Biochemist: The target is antibiotic biosynthesis monooxygenase from Bacillales.

Target sequence: MIMAVNTIKIKKGRADEVLARFAQPKAVHTYEGFVWMEVLKSLNEEEYDEIKVCTTWESEDAFQNWANSRATRKMHDESPTAKKQEEDSPMLGAKLTKFEVVHRHAPATKE

Starting nanobody, numbered sequentially along the chain: EVQLVESGGGLVQPGGSLRLSCAASGFTFTDYVMGWFRQAPGQEREFVALINWNRSLIDYEDSAKGRFTISRDNAKNTVYLQMNSLKPEDTGVYFCAARNVFLIDNLRLSYWGQGTQVTVSS

Structure prediction before any mutation:
């Protein structure tokens, strides 16, 4: 079981605008081997805003299959209004980190 | 800082060849799909070719198939486009692109180079 964490750096004051885009999960949760997704807003004060989009997958292969299914379609997506308005994007960058989930604990269950 | 720097463009006669290079820095190159696009004067930017992080997925625009070859050197953080049998309709500015496909459909992050001019003319 693996967790992929996208740490997304956002222009200060614009995190809520980006977070609103996650009100619907779109399609990622329908893929084979998807476990869940969590979207985290940083509570720390910085010169920028930060969110983390965390997805958990049954295997590395499940994650890679999802990523590959997007490669061809997403490369075509820029054609109509390509980059006349690049300065208005709220995003400053993203960094992917991957983790093996070694232990997971739930609340104690009652007898 | 993210940078994509294209090179290798130039003037070439029809039937000639060029090899474009794109040097990448400021991100984990092996986590990105890399691609080439081109833009002719007065036209929208159009897809030419893509290659994924481990080279297991490669795709071309129909007019490029059999003439162009995309490749990447993950040790040098560089993507290439070998262009053979060039035609006047291949003339345009060629842009290197990097796509983060690991973001979910709700977000998009892409990086673009500044472009390199390719001119195919007698």
């Amino acid at each position: 079981m693996i967790m992929a964490v996208n740490t997304i750096k956002i222009k200060k004051g614009r995190a809520d605008e980006v977070l609103a885009r996650f009100a619907q999960p779109k399609a990622v949760h329908t893929y084979e081997g998807f476990v869940w997704m969590e979207v985290l807003k940083s509570l720390n004060e910085e010169e920028y805003d930060e969110i983390k989009v965390c997805t958990t997958w049954e295997s590395e292969d499940a994650f890679q299959n999802w990523a590959n299914s997007r490669a061809t379609r997403k490369m075509h997506d820029e054609s109509p209004t390509a980059k006349k308005q690049e300065e208005d994007s709220p995003m400053l960058g993203a960094k992917l980190t991957k983790f093996e989930v070694v232990h997971r604990h739930a609340p104690a269950t009652k007898e | 800082e993210v940078q994509l720097v294209e090179s290798g463009g130039g003037l070439v006669q029809p039937g000639g060849s060029l090899r474009l290079s794109c040097a990448a820095s400021g991100f984990t190159f092996t986590d990105y799909v890399m691609g080439w696009f081109r833009q002719a004067p007065g036209q929208e930017r159009e897809f030419v070719a893509l290659i994924n992080w481990n080279r297991s997925l490669i795709d071309y625009e129909d007019s490029a198939k059999g003439r162009f070859t995309i490749s990447r050197d993950n040790a040098k953080n560089t993507v290439y486009l070998q262009m053979n049998s060039l035609k006047p309709e291949d003339t345009g500015v060629y842009f290197c692109a990097a796509r983060n496909v690991f973001l979910i459909d709700n977000l998009r992050l892409s990086y673009w180079g500044q472009g390199t001019q390719v001119t195919v003319s007698s």

Structural biologist: Every structure and outcome here is a computed prediction, with no laboratory measurement behind it.

Biochemist: The first trial changes the binder from N to E at position 54 and I to L at position 104. Is binding diminished?

Structural biologist: No, it is predicted to be enhanced. In CDR3, L104 keeps the isoleucine's contacts with a hydrophobic pocket of target F22, V28, M37 and W66, and also reaches V53. In CDR2, N54 has no stable partner, while E54 grazes target Q64 and N68. This trial cannot divide the credit, and both substitutions enter the baseline, our best design so far.

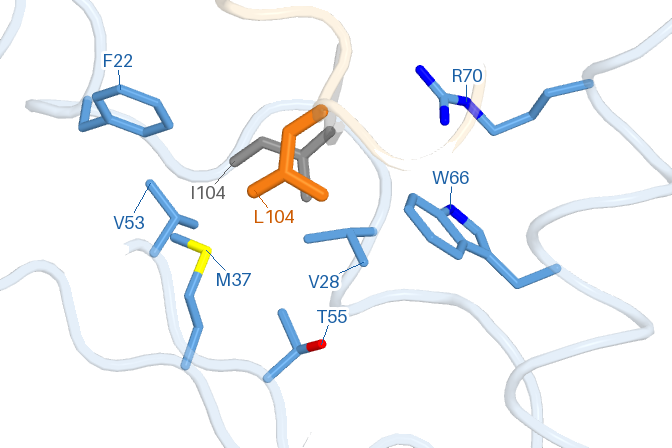
I to L at position 104, with the old side chain gray, the new one orange and target residues blue, including F22, V28, M37, V53 and W66. Dashes in these pictures mark polar contacts in a single prediction; the text follows the consensus of the predictions, so the two can differ.

Biochemist: What do D to P at position 31 and M to L at position 34 do to affinity?

Structural biologist: They lower predicted affinity sharply. In the baseline's CDR1, D31 hydrogen-bonds to the backbone of target L96, and M34 brushes target M75. The variant cannot be placed reliably, so its contacts are unknown. Proline might distort the loop, but either substitution could be responsible.

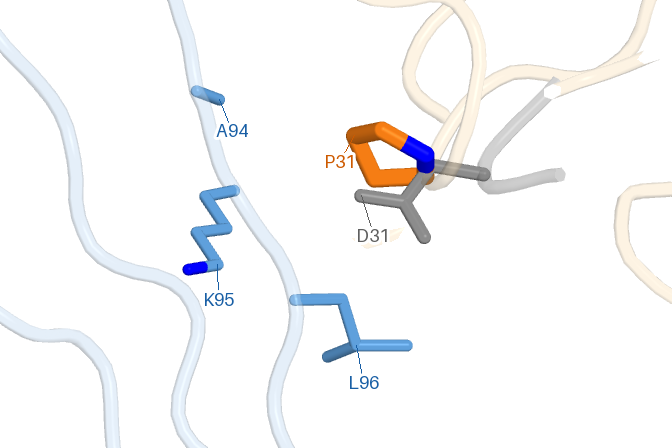
D to P at position 31, near target A94, K95 and L96.

Biochemist: Does V to L at position 33 improve binding, or is it a liability?

Structural biologist: It improves predicted binding and joins the baseline. Both side chains rest against A71 and M75 on a target helix, and the longer leucine plausibly fits that nonpolar patch more snugly. Binder F37 and W112 also gain packing and a hydrogen bond, respectively, with target E78, while binder R99 leaves target M75.

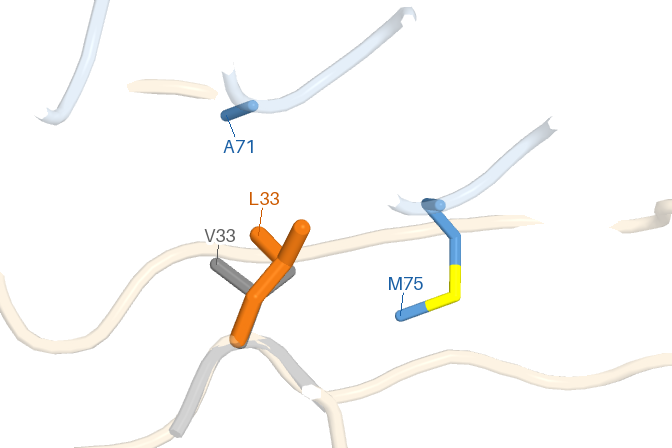
V to L at position 33, beside target A71 and M75.

Biochemist: Can you tell me whether N to D at position 106 improves or worsens binding?

Structural biologist: It worsens modelled binding greatly. Binder N106 hydrogen-bonds to the backbone of target R21 and lies against R21, F22 and K26. Aspartate forms a salt bridge with target K26 but loses the hydrogen bond and the F22 contact, and binder D105 loses its salt bridge to target K74. I infer that the amide matters because it can donate a hydrogen bond to a backbone carbonyl, which a carboxylate cannot.

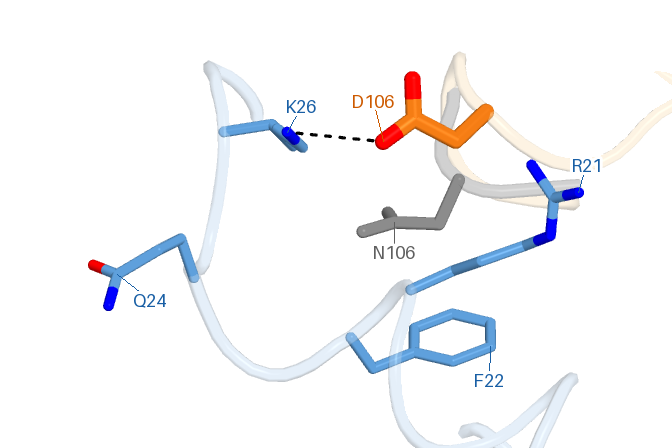
N to D at position 106, with target R21, F22, Q24 and K26.

Biochemist: Is complex formation favoured or disfavoured when N to D at position 106 comes with L to Y at position 109?

Structural biologist: Strongly disfavoured in the prediction, with no dependable arrangement of the complex. Baseline L109 sits against target M91, G93 and A94. Tyrosine may be too bulky there, but the aspartate is already harmful alone, so we learn only that tyrosine fails to rescue it.

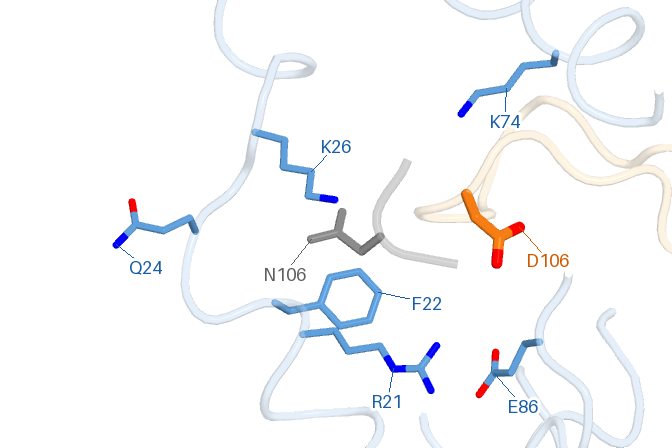
N to D at position 106, overlaid on the baseline pose near target R21, F22, Q24 and K26.

Biochemist: Is the variant with L to I at position 104 going to bind worse?

Structural biologist: Yes, it is expected to bind worse, so leucine stays. Isoleucine keeps target F22, V28, M37 and W66 but no longer reaches V53, and binder W112 loses its hydrogen bond to target E78. This reversal isolates a preference for leucine over its isomer, although it doesn't establish that either lost contact is the cause.

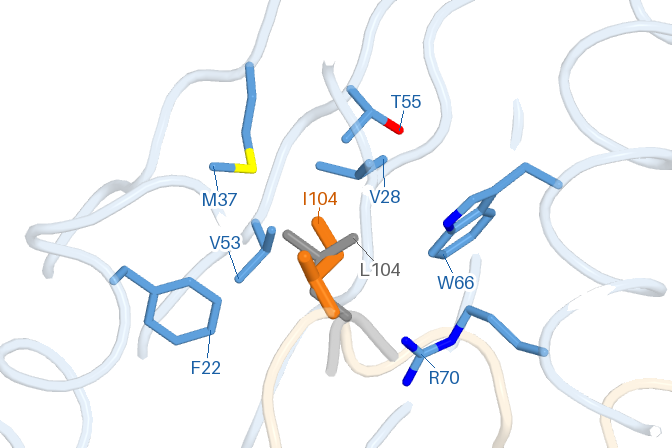
L to I at position 104, among target F22, V28, M37, V53 and W66.

Biochemist: Is binding diminished by L to S at position 57?

Structural biologist: Yes, predicted binding is much diminished. Binder L57 only skims target N68, A71 and T72, and serine makes no lasting contact. Yet binder N52 and W53 lose their hydrogen bonds to target N68 and Q64, and binder F47 comes away from target M75. Leucine may support the shape of CDR2 so that its neighbours can engage.

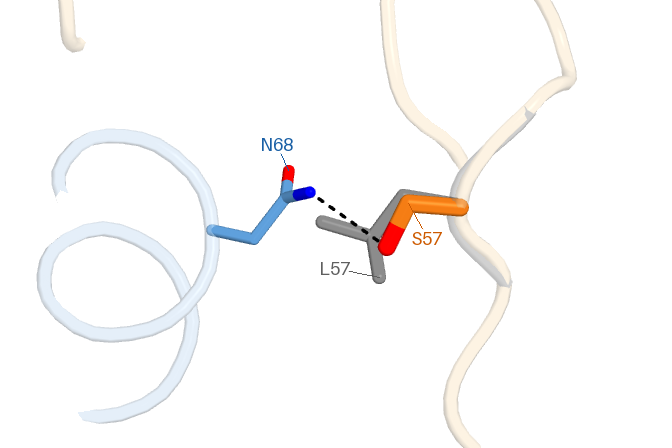
L to S at position 57 near target N68, with the earlier binder overlaid on the new pose.

Biochemist: What does D to L at position 31 do to affinity?

Structural biologist: It lowers computed affinity a great deal. Leucine's side chain cannot replace the aspartate's hydrogen bond to the backbone of target L96, and no trustworthy pose emerges. The position may prefer a small polar residue, whether or not that particular bond is the reason.

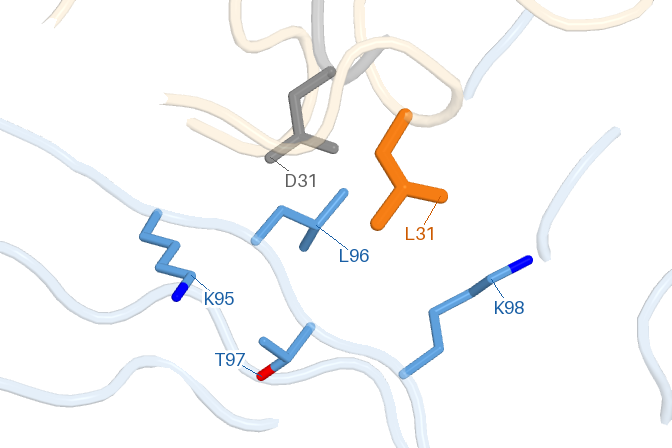
D to L at position 31, alongside target K95, L96, T97 and K98.

Biochemist: Does combining L to S at position 57 with N to D at position 106 improve binding, or is it a liability?

Structural biologist: It's a severe liability in the prediction. Each substitution is harmful alone, and together they leave the binder's placement uncertain. Presumably the pair disturbs both CDR2 near target N68 and the CDR3 hydrogen bond to target R21.

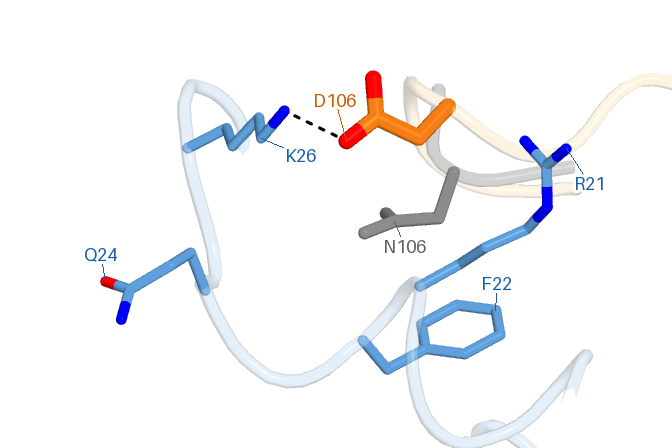
N to D at position 106, next to target R21, F22, Q24 and K26.

Biochemist: Can you tell me whether A to D at position 97 with L to F at position 104 improves or worsens binding?

Structural biologist: The pair makes predicted binding far worse. Binder F104 meets the same pocket residues as leucine, including target V53. Binder A97 grazes target M75, while D97 grazes M75 and P80, and binder R99 and V101 stop packing against target K74. The ring could crowd the pocket, or the new charge could be poorly accommodated; the contacts don't settle which.

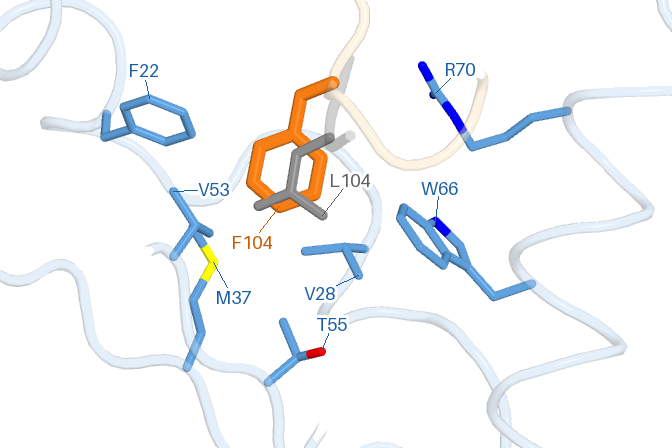
L to F at position 104, among target F22, V28, M37, V53 and W66.

Biochemist: Is complex formation favoured or disfavoured by R to L at position 99 plus L to Y at position 109?

Structural biologist: Heavily disfavoured, as modelled. Binder R99 forms a salt bridge with target E78 and, despite their like charges, lies against target K74 and hydrogen-bonds to its backbone. A leucine side chain can make neither polar interaction. Tyrosine also changes the surface facing target M91, G93 and A94, and without a credible pose I can't apportion the loss.

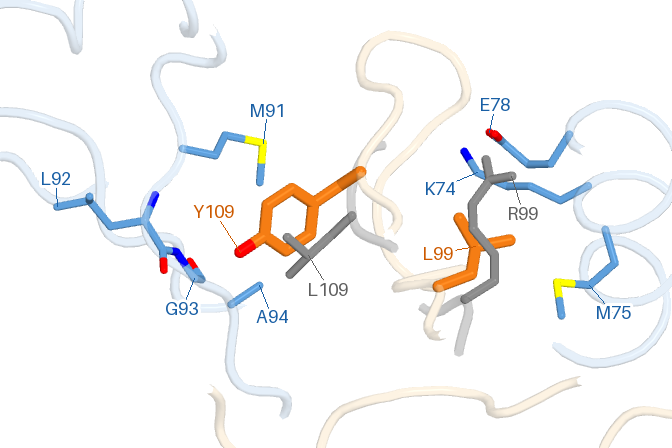
R to L at position 99 and L to Y at position 109, with target K74, E78, M91, G93 and A94.

Biochemist: Is the variant with L to V at position 104 and S to A at position 110 going to bind worse?

Structural biologist: No, it is predicted to bind better, and both substitutions enter the baseline. Valine keeps target F22, V28, M37 and W66 but gives up V53, so that contact is dispensable. Alanine reduces the serine's hydrogen bond with target E78 to a light touch. Binder L107 trades target V18 for I8, and binder D31 loses its bond to target L96. These changes don't readily explain the gain, and neither substitution is tested alone.

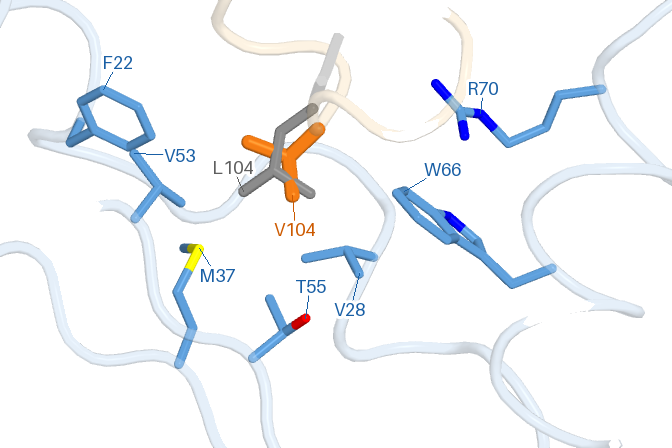
L to V at position 104, among target F22, V28, M37, V53 and W66.

Biochemist: Is binding diminished by D to W at position 31?

Structural biologist: Yes, drastically in the prediction, and the variant has no reliable placement. Binder D31 now only brushes target L96, so a lost hydrogen bond to it cannot be the explanation. As with leucine, a larger hydrophobic side chain seems ill suited to this edge of the interface.

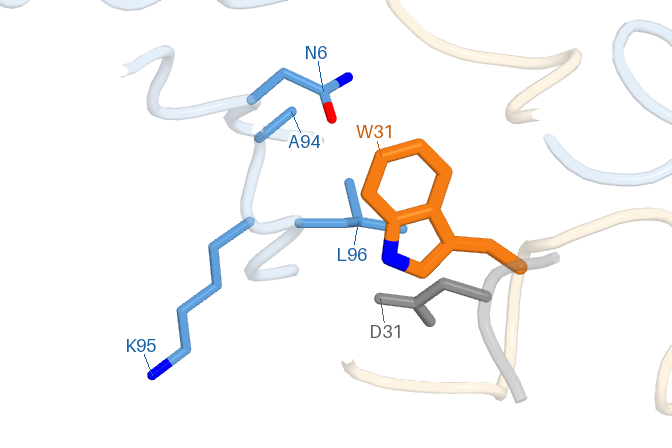
D to W at position 31, overlaid on the baseline pose near target N6, A94, K95 and L96.

Biochemist: What does G to I at position 35 do to affinity?

Structural biologist: It lowers expected affinity steeply. Glycine lightly touches target M75, whereas isoleucine finds no consistent partner. Binder L33 loses target M75, and binder F47 loses target H76. A branched side chain where there was none may displace the neighbours that hold the target helix.

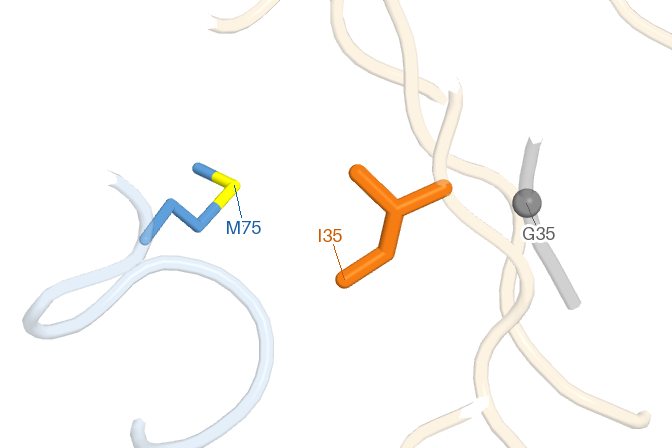
G to I at position 35, near target M75.

Biochemist: Does L to I at position 57 with Y to N at position 111 improve binding, or is it a liability?

Structural biologist: It's a major predicted liability. Binder L57 skims target N68, A71 and T72, and binder Y111 skims target L92 and G93. The variant's contacts are unresolved, and such light original contacts don't explain the loss. Either residue might help maintain its loop's shape.

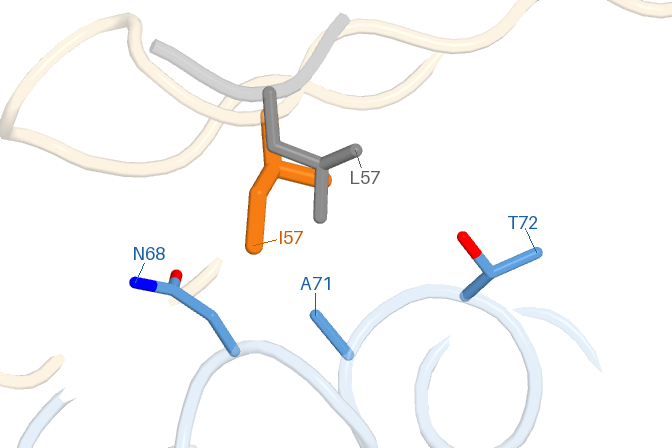
L to I at position 57, overlaid on the baseline pose beside target N68, A71 and T72.

Biochemist: Can you tell me whether E to R at position 54 with R to T at position 108 improves or worsens binding?

Structural biologist: It worsens computed binding severely, leaving no convincing pose. Threonine cannot preserve the salt bridge from binder R108 to target E78, and arginine reverses the charge where binder E54 grazes target Q64 and N68. Either could contribute.

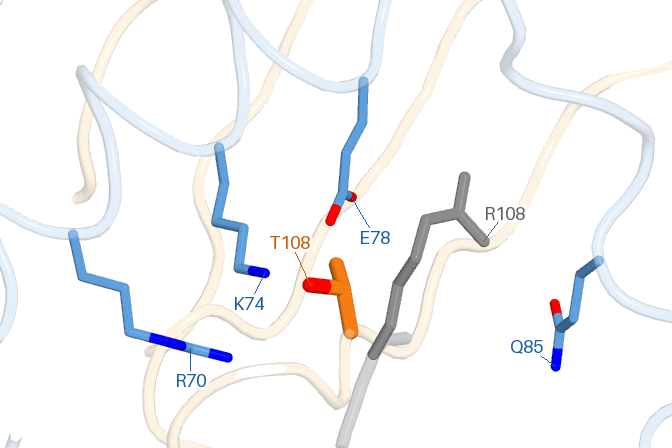
R to T at position 108, with target R70, K74, E78 and Q85.

Biochemist: Is complex formation favoured or disfavoured by L to V at position 103?

Structural biologist: It is predicted to be strongly disfavoured. The backbone hydrogen bond to target R70 survives, but valine loses the leucine's packing against target N6 and A94. Binder W53 also loses its hydrogen bond to target Q64. The shorter side chain probably cannot reach those target strands.

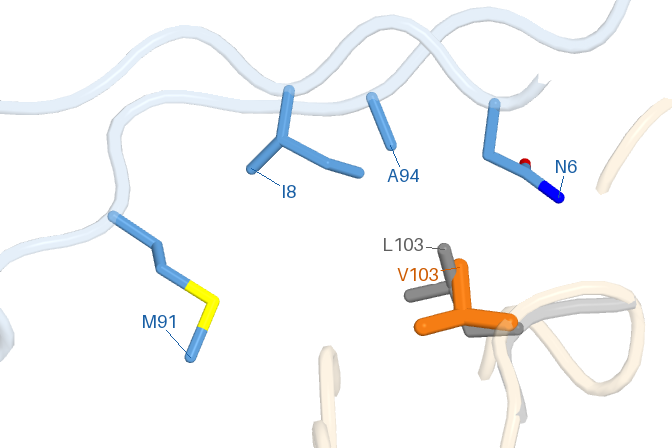
L to V at position 103, facing target N6, I8, M91 and A94.

Biochemist: Is the variant with E to N at position 54 and V to P at position 104 going to bind worse?

Structural biologist: Yes, far worse by prediction. Proline contacts target M37 and V53 but gives up the valine's contacts with F22, V28 and W66. Binder N54 loses the glutamate's light touch on target Q64 and N68. Poor pocket filling or a constrained backbone is plausible, though the substitutions aren't separated.

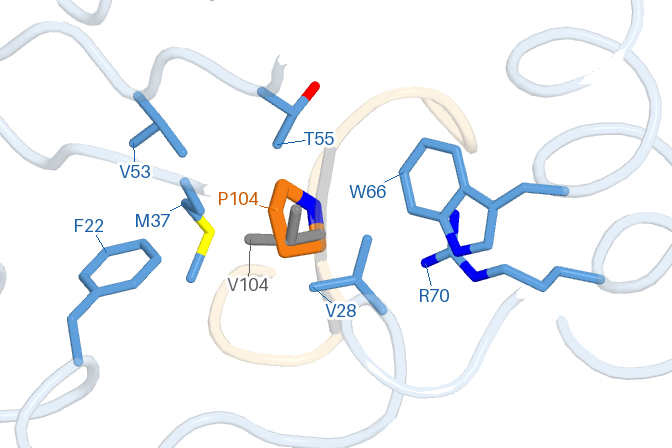
V to P at position 104, among target F22, V28, M37, V53 and W66.

Biochemist: Which design is best overall?

Structural biologist: The one from the twelfth trial. Relative to the start, it carries V to L at position 33, N to E at position 54, I to V at position 104 and S to A at position 110. Its predicted binding is far better, with moderate confidence in the interface.

Final sequence: EVQLVESGGGLVQPGGSLRLSCAASGFTFTDYLMGWFRQAPGQEREFVALINWERSLIDYEDSAKGRFTISRDNAKNTVYLQMNSLKPEDTGVYFCAARNVFLVDNLRLAYWGQGTQVTVSS

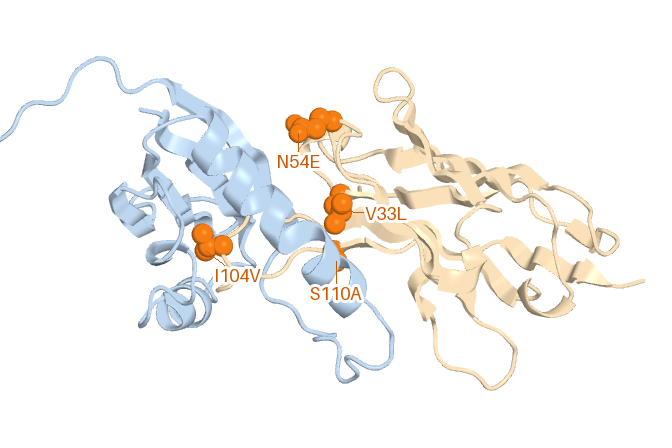
The final complex, with the target pale blue, the binder pale orange and side chains that differ from the start as orange spheres.

Biochemist: What does this target want from a binder?

Structural biologist: The predictions favour a largely hydrophobic CDR3 contact surface. An aliphatic residue at position 104, leucine or else valine alongside A110, occupies the pocket of target F22, V28, M37 and W66. Binder F102, L103, L107 and L109 extend that packing, with leucine preferred to valine at position 103.

Around it, they favour an amide at binder position 106 for the target backbone. They also retain salt bridges from binder D105 to target R70 and K74, and from binder R99 and R108 to target E78. Binder L33, F37, F47 and L50 gather around target M75, with leucine preferred to valine at position 33, while binder N52 and W53 hydrogen-bond to target N68 and Q64.

In the binder, they argue against aspartate at position 106, large hydrophobic residues at 31, isoleucine at 35 and serine at 57. Phenylalanine or proline at 104 and tyrosine at 109 are suspect, though seen only in paired substitutions. They favour keeping D31, G35 and L57, even though these residues make little direct contact with the target.